Client: The target is a FecR domain-containing protein from Verrucomicrobiales: MKTATSTTLLSLLLLVGAHGDPLKSAKITQAVNEVQLFPEGSSARAAAIGDTISGATSVQTGRRSRSELTFTDNTVTRLGQNSVFSFRSGGRDMELTQGSILLQVPKSNGGATIRTATVTAAITGTTVMFEYSAGKWIKLITLEGTQKLFINGRKDPVLVPAGQMIVMHPNGQMVPNPVTIDIARLMATSALGGNGQFGPLSPKAEALIQETIDQQKQEKENGNLIPTFSVITGPGGRTGRGSILARTFPESHDSGGTQGP

The starting binder is a nanobody, numbered sequentially along its chain: QVQLQESGGGLVQAGGSLRLSCAASGTILRIIQMGWYRQAPGKEREFVATIFDDGVTSYADSVKGRFTISRDNAKNTVYLQMNSLKPEDTAVYYCAVLAIVRGVDRYWGQGTQVTVSS

Co-folded model of the target and the binder:
């Protein structure tokens, strides 16, 4: 009997790098200004439209910069300025460590995860926007569908249905209730939105987001829809409606659509 | 650490049936999602079916009506009942589990071969 079993086991360990990951590629479908790619095991390079990435990668956008990635399973990822984003498993397992993202995961691809600080969202058939301001807050917005948020150290998820946002401190110590926000205003003002700098989302995603907007009609009539900038994080990570002291005028073009009047 | 044990693959004639199983073991706080993916030679790995911890299922269009996913929570086991098998279903089938250990991670099995003869 051959004693080559040790060599065969080492060959199986060399395949651990694949981890059964889907061998899906991502295509750079938009890249404006400073966009850098950091492929695992390769030198950093500037992103060009049409670039294909087939392995684990980190993507960074600079000031006044943006990027869109489209995966072969039709997952779409839009990055705003000053963003640090990474993915493995062909875009199935993602992380945002800074900046802003719009993420659209089709229902038929088995879903994906995205981590921001202490929170991991499990997403299937859902369009979300996230913003992560390191040391300050994370914003987790559901445009259509429902997302489940898993917070480190907790077993049970928090559900965030369409039209709602959680804003919390990145340390995960306090998990507030979701708040209802004006999705029509968000989509009209966000750089990540369909009529912003990226152009429209898919017709199906646009229709589902419009359905969210339509379902907000009663809350709009009752005065219960607020813009994202009216929601603040208090001491210890609690959220509430803005106060006179909390809101003056700063707007961000790339943060979850937060813009002042 | 999570270990996945797949079983139930093999050779079957067209029109036949197979039942795949995948048992998850290890230190697991919660299993969020269990599912099956497949990869034919020279093709990308593709989604087949998933089932979430709330019982919600999803299927690829190519298998709807022929394949059924189920899970046994007491055994941390996911099943794929494959009926009306076609030669196009020939692939390596991979179990995948999205679970909480410390944080959320995805774990993959080593795969089981399914071959459907004409």
């Amino acid at each position: 009997m051959k004693t080559a079993t040790s060599t065969t086991l080492l060959s199986l360990l060399l395949l651990v790098g694949a981890h059964g990951d889907p061998l899906k590629s991502a295509k750079i479908t938009q890249a404006v200004n400073e966009v850098q790619l950091f492929p695992e095991g390769s030198s950093a390079r500037a992103a060009a439209i049409g670039d294909t990435i087939s392995g684990a990668t980190s993507v960074q956008t600079g000031r006044r910069s943006r990027s869109e990635l489209t995966f072969t399973d039709n997952t779409v990822t839009r990055l705003g300025q000053n963003s640090v984003f990474s993915f493995r498993s062909g875009g199935r397992d993602m992380e945002l460590t800074q900046g802003s993202i719009l993420l659209q995961v089709p229902k038929s691809n088995g879903g994906a995860t995205i981590r921001t600080a202490t929170v991991t969202a499990a997403i299937t058939g859902t369009t979300v926007m996230f913003e992560y301001s390191a040391g300050k807050w994370i914003k987790l917005i559901t445009l259509e569908g429902t997302q489940k948020l898993f917070i480190n150290g907790r077993k049970d998820p928090v559900l965030v249905p369409a039209g709602q946002m959680i804003v919390m401190h990145p340390n995960g110590q306090m998990v507030p209730n979701p708040v209802t926000i004006d999705i029509a205003r968000l989509m009209a003002t966000s750089a990540l939105g369909g009529n912003g700098q990226f152009g429209p989302l898919s017709p199906k995603a646009e229709a589902l987001i419009q359905e969210t907007i339509d379902q907000q009609k009663q809350e709009k009539e009752n005065g219960n829809l607020i813009p994202t900038f009216s929601v603040i994080t208090g001491p210890g990570g609690r959220t509430g409606r803005g106060s006179i002291l909390a809101r003056t005028f700063p707007e961000s073009h790339d943060s979850g659509g937060t813009q002042g009047p | 650490q999570v270990q996945l044990q797949e079983s139930g693959g093999g050779l079957v004639q067209a029109g036949g049936s197979l039942r795949l199983s995948c048992a998850a073991s290890g230190t697991i706080l919660r299993i969020i999602q269990m599912g099956w993916y497949r990869q034919a030679p020279g093709k990308e790995r593709e989604f087949v079916a998933t089932i979430f911890d709330d019982g919600v299922t999803s299927y690829a269009d190519s298998v709807k009506g022929r394949f059924t996913i189920s899970r046994d929570n007491a055994k941390n086991t996911v099943y794929l009942q494959m009926n009306s098998l076609k030669p196009e279903d020939t692939a390596v089938y991979y179990c995948a589990v999205l679970a909480i250990v410390r944080g959320v991670d995805r774990y993959w099995g080593q795969g089981t071969q399914v071959t459907v003869s004409s």

Where do they meet?

Consultant: On target strands and loops that offer Phe150, several threonines, exposed backbone at Gly110, and charged residues including Arg88, Asp93, Lys148 and Asp156. The structures and outcomes are all computed, with no lab measurement behind them. Each mutant is compared with the reference, the best design so far.

Client: Binder Arg30, in CDR1, lies against target Lys155 and forms a salt bridge with Asp156. What's the verdict on R30Y?

Consultant: Unfavourable, with weaker predicted binding. Tyr30 touches target Phe150 and Lys155, but that apparently cannot replace the charge pair with Asp156.

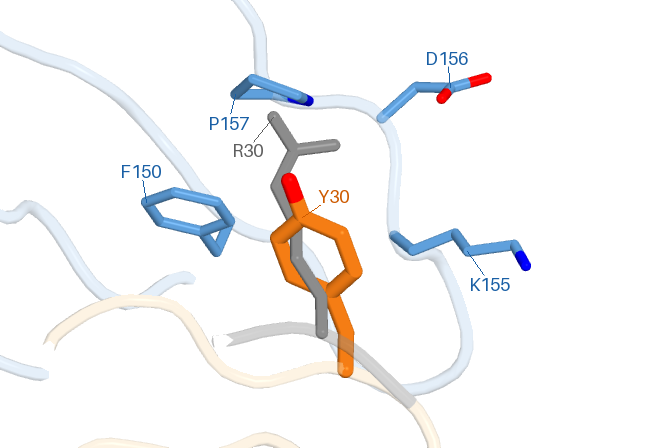
R30Y near target Phe150, Lys155 and Asp156, with the old side chain gray, the new one orange and target residues blue. Only one of the repeated predictions is pictured each time, with dashes for its possible hydrogen bonds; the text goes by what most predictions agree on, which may be fewer bonds.

Client: Binder Leu29 rests on target Lys155, and Leu98 in CDR3 on Thr113. Which binds more tightly, the L29I plus L98E mutant or the reference?

Consultant: The reference is predicted to, by far. The mutant has no reliable placement. Burying a charge where leucine sat could be costly, but the edits aren't separated.

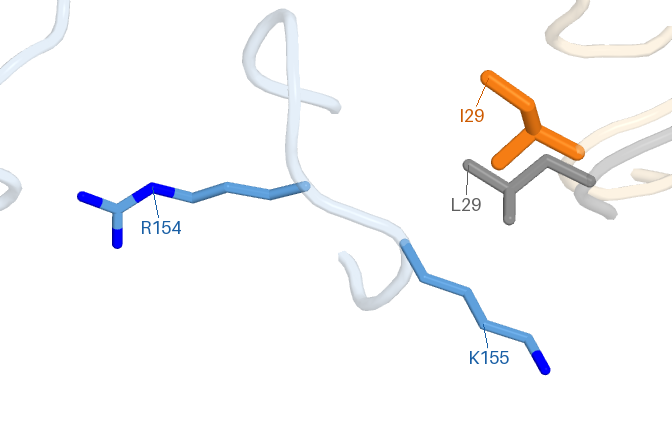
L29I laid onto the earlier pose, beside target Arg154 and Lys155.

Client: In CDR3, Arg102 grazes target Gly153, while Val104 sits against Thr120 and Phe150. Do R102G and V104T together make a weaker binder?

Consultant: Yes, much weaker in the prediction, with no dependable pose. Glycine may loosen the loop, or threonine may be too polar beside Phe150.

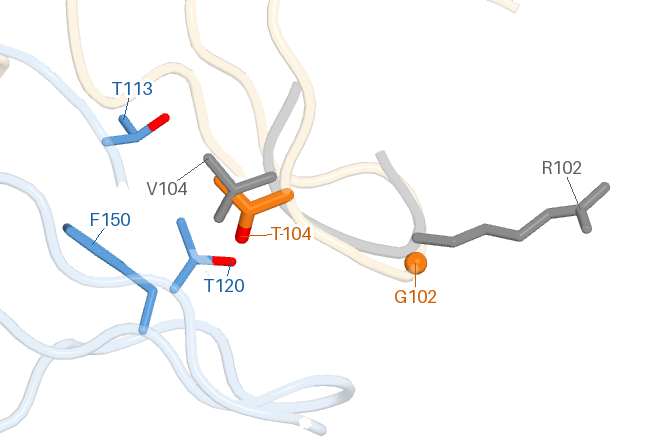
V104T and R102G, with target Thr113, Thr120 and Phe150.

Client: Ile32 in CDR1 also touches target Phe150. Is I32V likely to hurt the interaction?

Consultant: No, it is expected to stay about the same, so the reference stands. Val32 still reaches the ring, suggesting that isoleucine's extra carbon is dispensable.

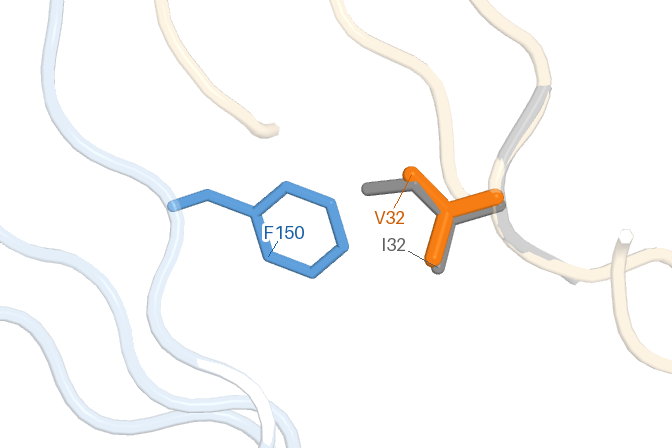
I32V beside target Phe150.

Client: Binder Arg102 only brushes target Gly153, and Asp105 pairs with Arg88. Is R102H with D105E predicted to strengthen or weaken binding?

Consultant: To strengthen it, and this becomes the reference. His102 settles against target Asn152 and makes a backbone-to-backbone hydrogen bond with Gly153. Glu105 bridges both Arg88 and Arg115, plausibly through its longer reach. Either edit or both could account for the gain.

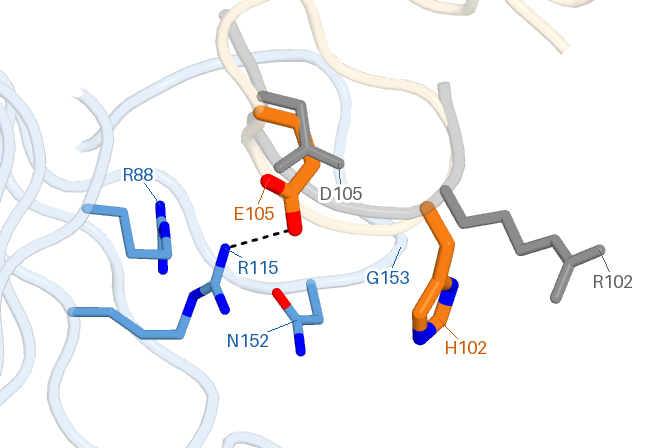
D105E and R102H, with target Arg88, Arg115, Asn152 and Gly153.

Client: Arg106 in CDR3 forms a salt bridge with target Asp93 and lies against Arg92, a like charge. Tell me if R106W compromises binding.

Consultant: Yes, predicted binding is severely compromised. Trp106 touches both residues but has no charge to pair with Asp93. The binder shifts, and His102 loses its new contacts. The salt bridge seems to outweigh any repulsion from Arg92.

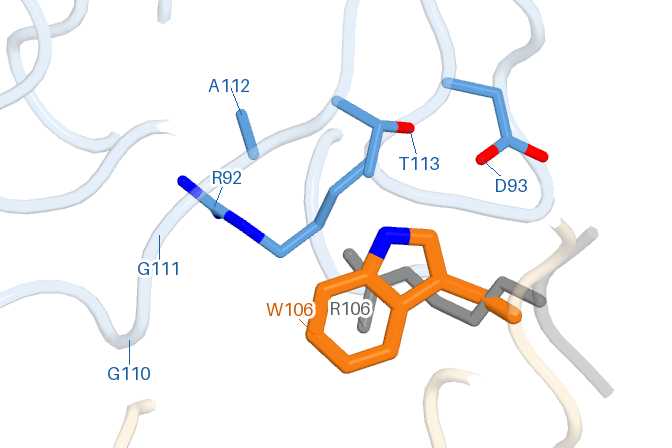
R106W, with target Arg92, Asp93 and Gly110 to Thr113.

Client: In the reference, Ser58 of CDR2 just skims target Lys107 and Ser108. What's the verdict on S58Q?

Consultant: Favourable: predicted binding improves, and the edit is carried forward. Gln58 hydrogen-bonds to target Thr124 and the Gly110 backbone. Its longer side chain probably spans a gap that serine cannot.

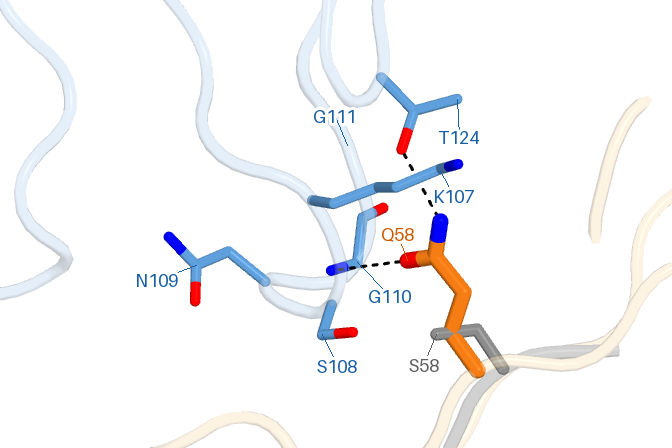
S58Q, with target Lys107 to Gly111 and Thr124.

Client: In CDR3, Ile100 leans on target Phe150, and Gly103 hardly meets Asn152. Which binds more tightly, the I100V plus G103R mutant or the reference?

Consultant: The mutant, by prediction, so it takes over as the reference. The pose shifts, Val100 keeps the Phe150 contact, and Arg103 lies against target Arg115. Arginines can stack despite their like charges, and neighbouring binder Glu105 may ease the repulsion. Neither edit can be credited alone.

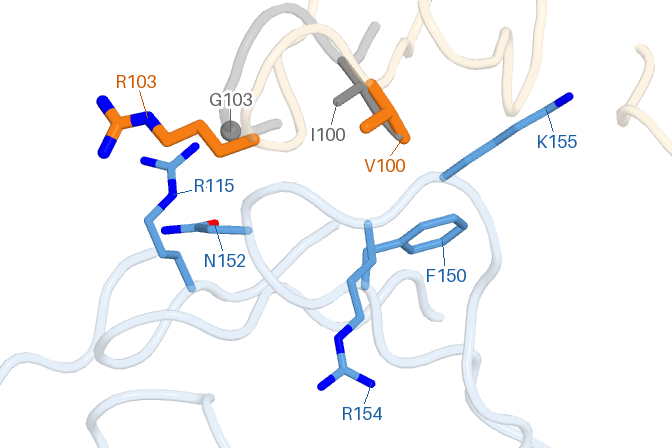
I100V and G103R, with target Arg115, Phe150, Asn152, Arg154 and Lys155.

Client: Binder Arg30 still contacts target Lys155 and Asp156, and Thr50 in CDR2 grazes Gly110. Does R30K with T50R make a weaker binder?

Consultant: Yes, it is predicted to be far weaker, and no trustworthy pose emerges. Lysine keeps the charge, so crowding by Arg50 at the Gly110 loop is one possibility, though position 30 may need arginine's shape.

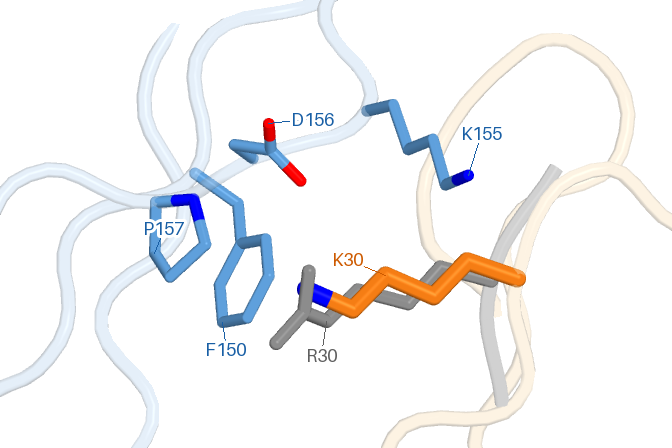
R30K laid onto the earlier pose, with target Phe150, Lys155, Asp156 and Pro157.

Client: Gln33 in CDR1 hydrogen-bonds to the backbone of target Gly110. Is Q33Y likely to hurt?

Consultant: Yes, the prediction is that it hurts. Tyr33 merely brushes target Gly110 to Ala112, and binder Glu105 loses its bridge to Arg115. A rigid ring probably cannot place a donor where the amide does.

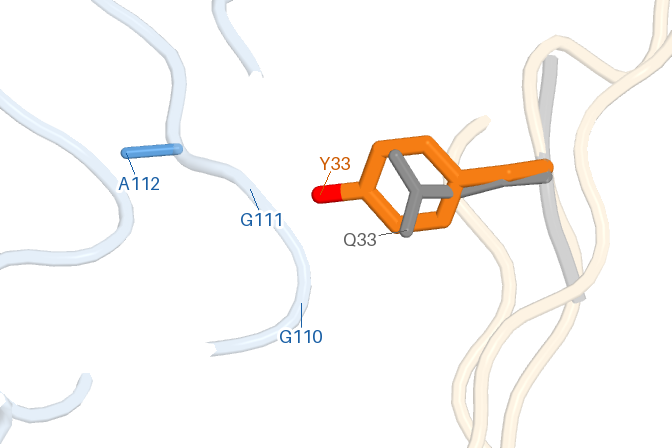
Q33Y beside target Gly110, Gly111 and Ala112.

Client: Binder Arg30 pairs with target Asp156, while His102 engages Asn152 and Gly153. Is R30S with H102R predicted to strengthen or weaken binding?

Consultant: To weaken it greatly. The binder moves, and neither new residue holds a consistent target contact. Arg102 is tolerated in the starting design, so losing the Asp156 bridge may contribute, as with R30Y, but the effects are entangled.

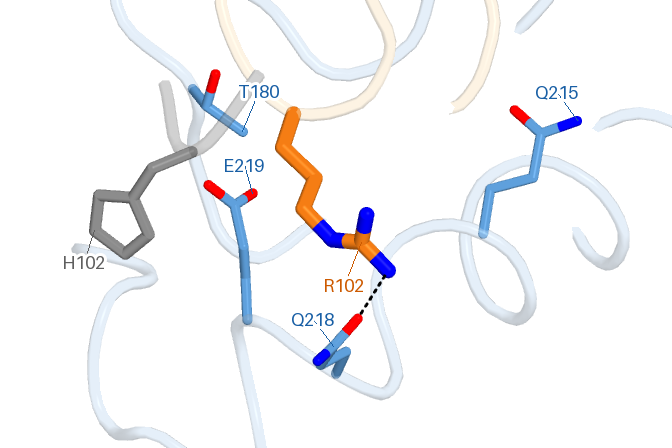
H102R with the old binder laid onto the new pose, showing target Thr180, Gln215, Gln218 and Glu219.

Client: Binder Arg106 still lies against target Arg92 and bridges to Asp93. Tell me if R106S compromises binding.

Consultant: Yes, modelled binding drops. Ser106 hydrogen-bonds to Asp93, but the salt bridge goes, as does the one from binder Glu105 to target Arg115. With both large and small neutral replacements faring worse, the positive charge appears to matter.

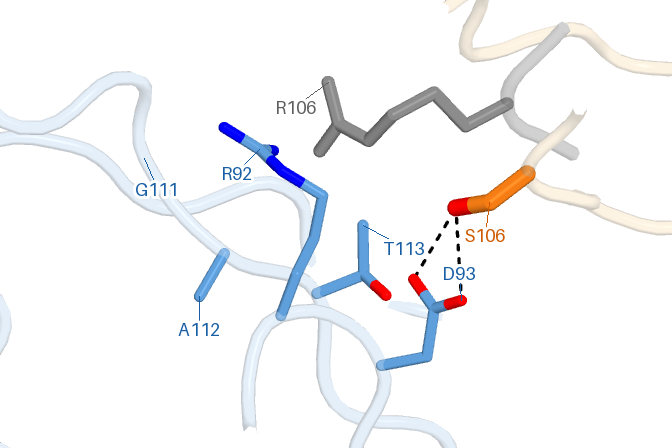
R106S, with target Arg92, Asp93 and Gly111 to Thr113.

Client: Binder Gln58 touches target Ser108 and hydrogen-bonds to Gly110 and Thr124. What's the verdict on Q58N?

Consultant: Very unfavourable, with much weaker predicted binding. Asn58 only grazes target Lys107 and Thr124, and a regained bridge from binder Asp54 to target Lys148 doesn't compensate. The same amide, one carbon shorter, seems unable to reach its partners.

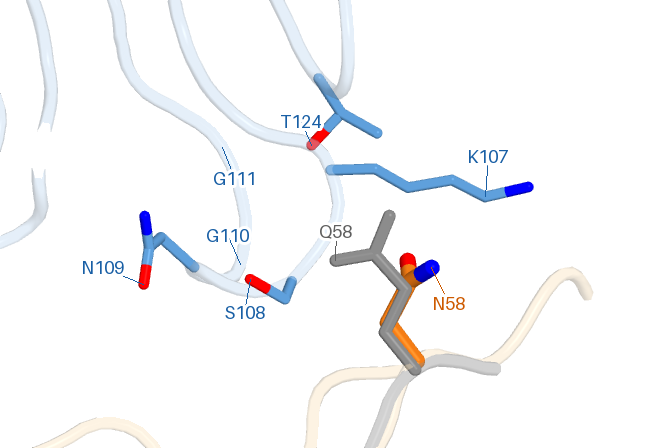
Q58N, with target Lys107 to Gly111 and Thr124.

Client: Binder Leu29 now barely reaches target Lys155, and Glu105 pairs with Arg115. Which binds more tightly, the L29I plus E105Y mutant or the reference?

Consultant: The reference is expected to. Ile29 sits against Lys155, but Tyr105 finds no stable partner, and binder Glu44 loses its hydrogen bond to target Thr72. The missing acid is a plausible cause, though L29I never appears alone.

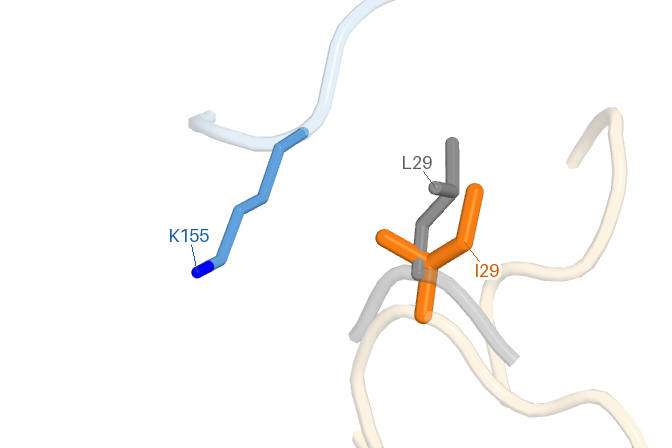
L29I beside target Lys155.

Client: Which design comes out best overall?

Consultant: The one carrying S58Q, I100V, R102H, G103R and D105E, predicted to bind far better than the start: QVQLQESGGGLVQAGGSLRLSCAASGTILRIIQMGWYRQAPGKEREFVATIFDDGVTQYADSVKGRFTISRDNAKNTVYLQMNSLKPEDTAVYYCAVLAVVHRVERYWGQGTQVTVSS

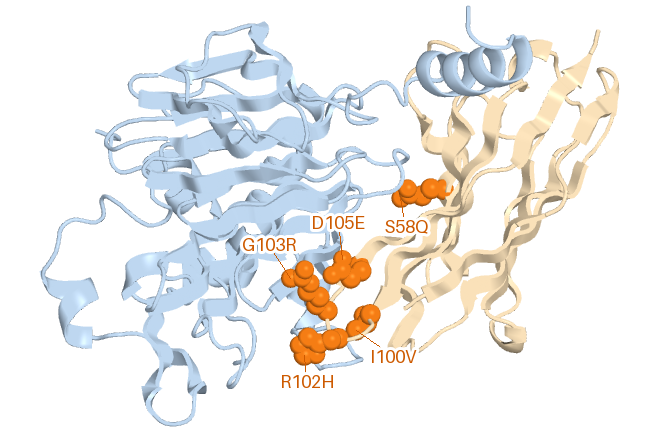
The final complex, with the target pale blue, the binder pale orange and side chains that differ from the start as orange spheres.

Client: What does this target want from a binder?

Consultant: The predictions favor matched charges, with binder Arg30 facing target Asp156, Arg106 facing Asp93 and Glu105 facing Arg115. They favor glutamines at binder positions 33 and 58 to hydrogen-bond with the Gly110 backbone, with Gln58 also reaching Thr124. Compact hydrophobic side chains at 32, 100 and 104 cover target Phe150, and Leu98 covers Thr113. His102 and Arg103 belong to favored pairs of edits, so their individual worth is uncertain.

The predictions argue against neutral replacements at 30 or 106, tyrosine at 33 and a shorter side chain at 58. On the weaker evidence of paired edits, also avoid an acid at 98, arginine at 50, glycine at 102 with threonine at 104, and removing the acid at 105.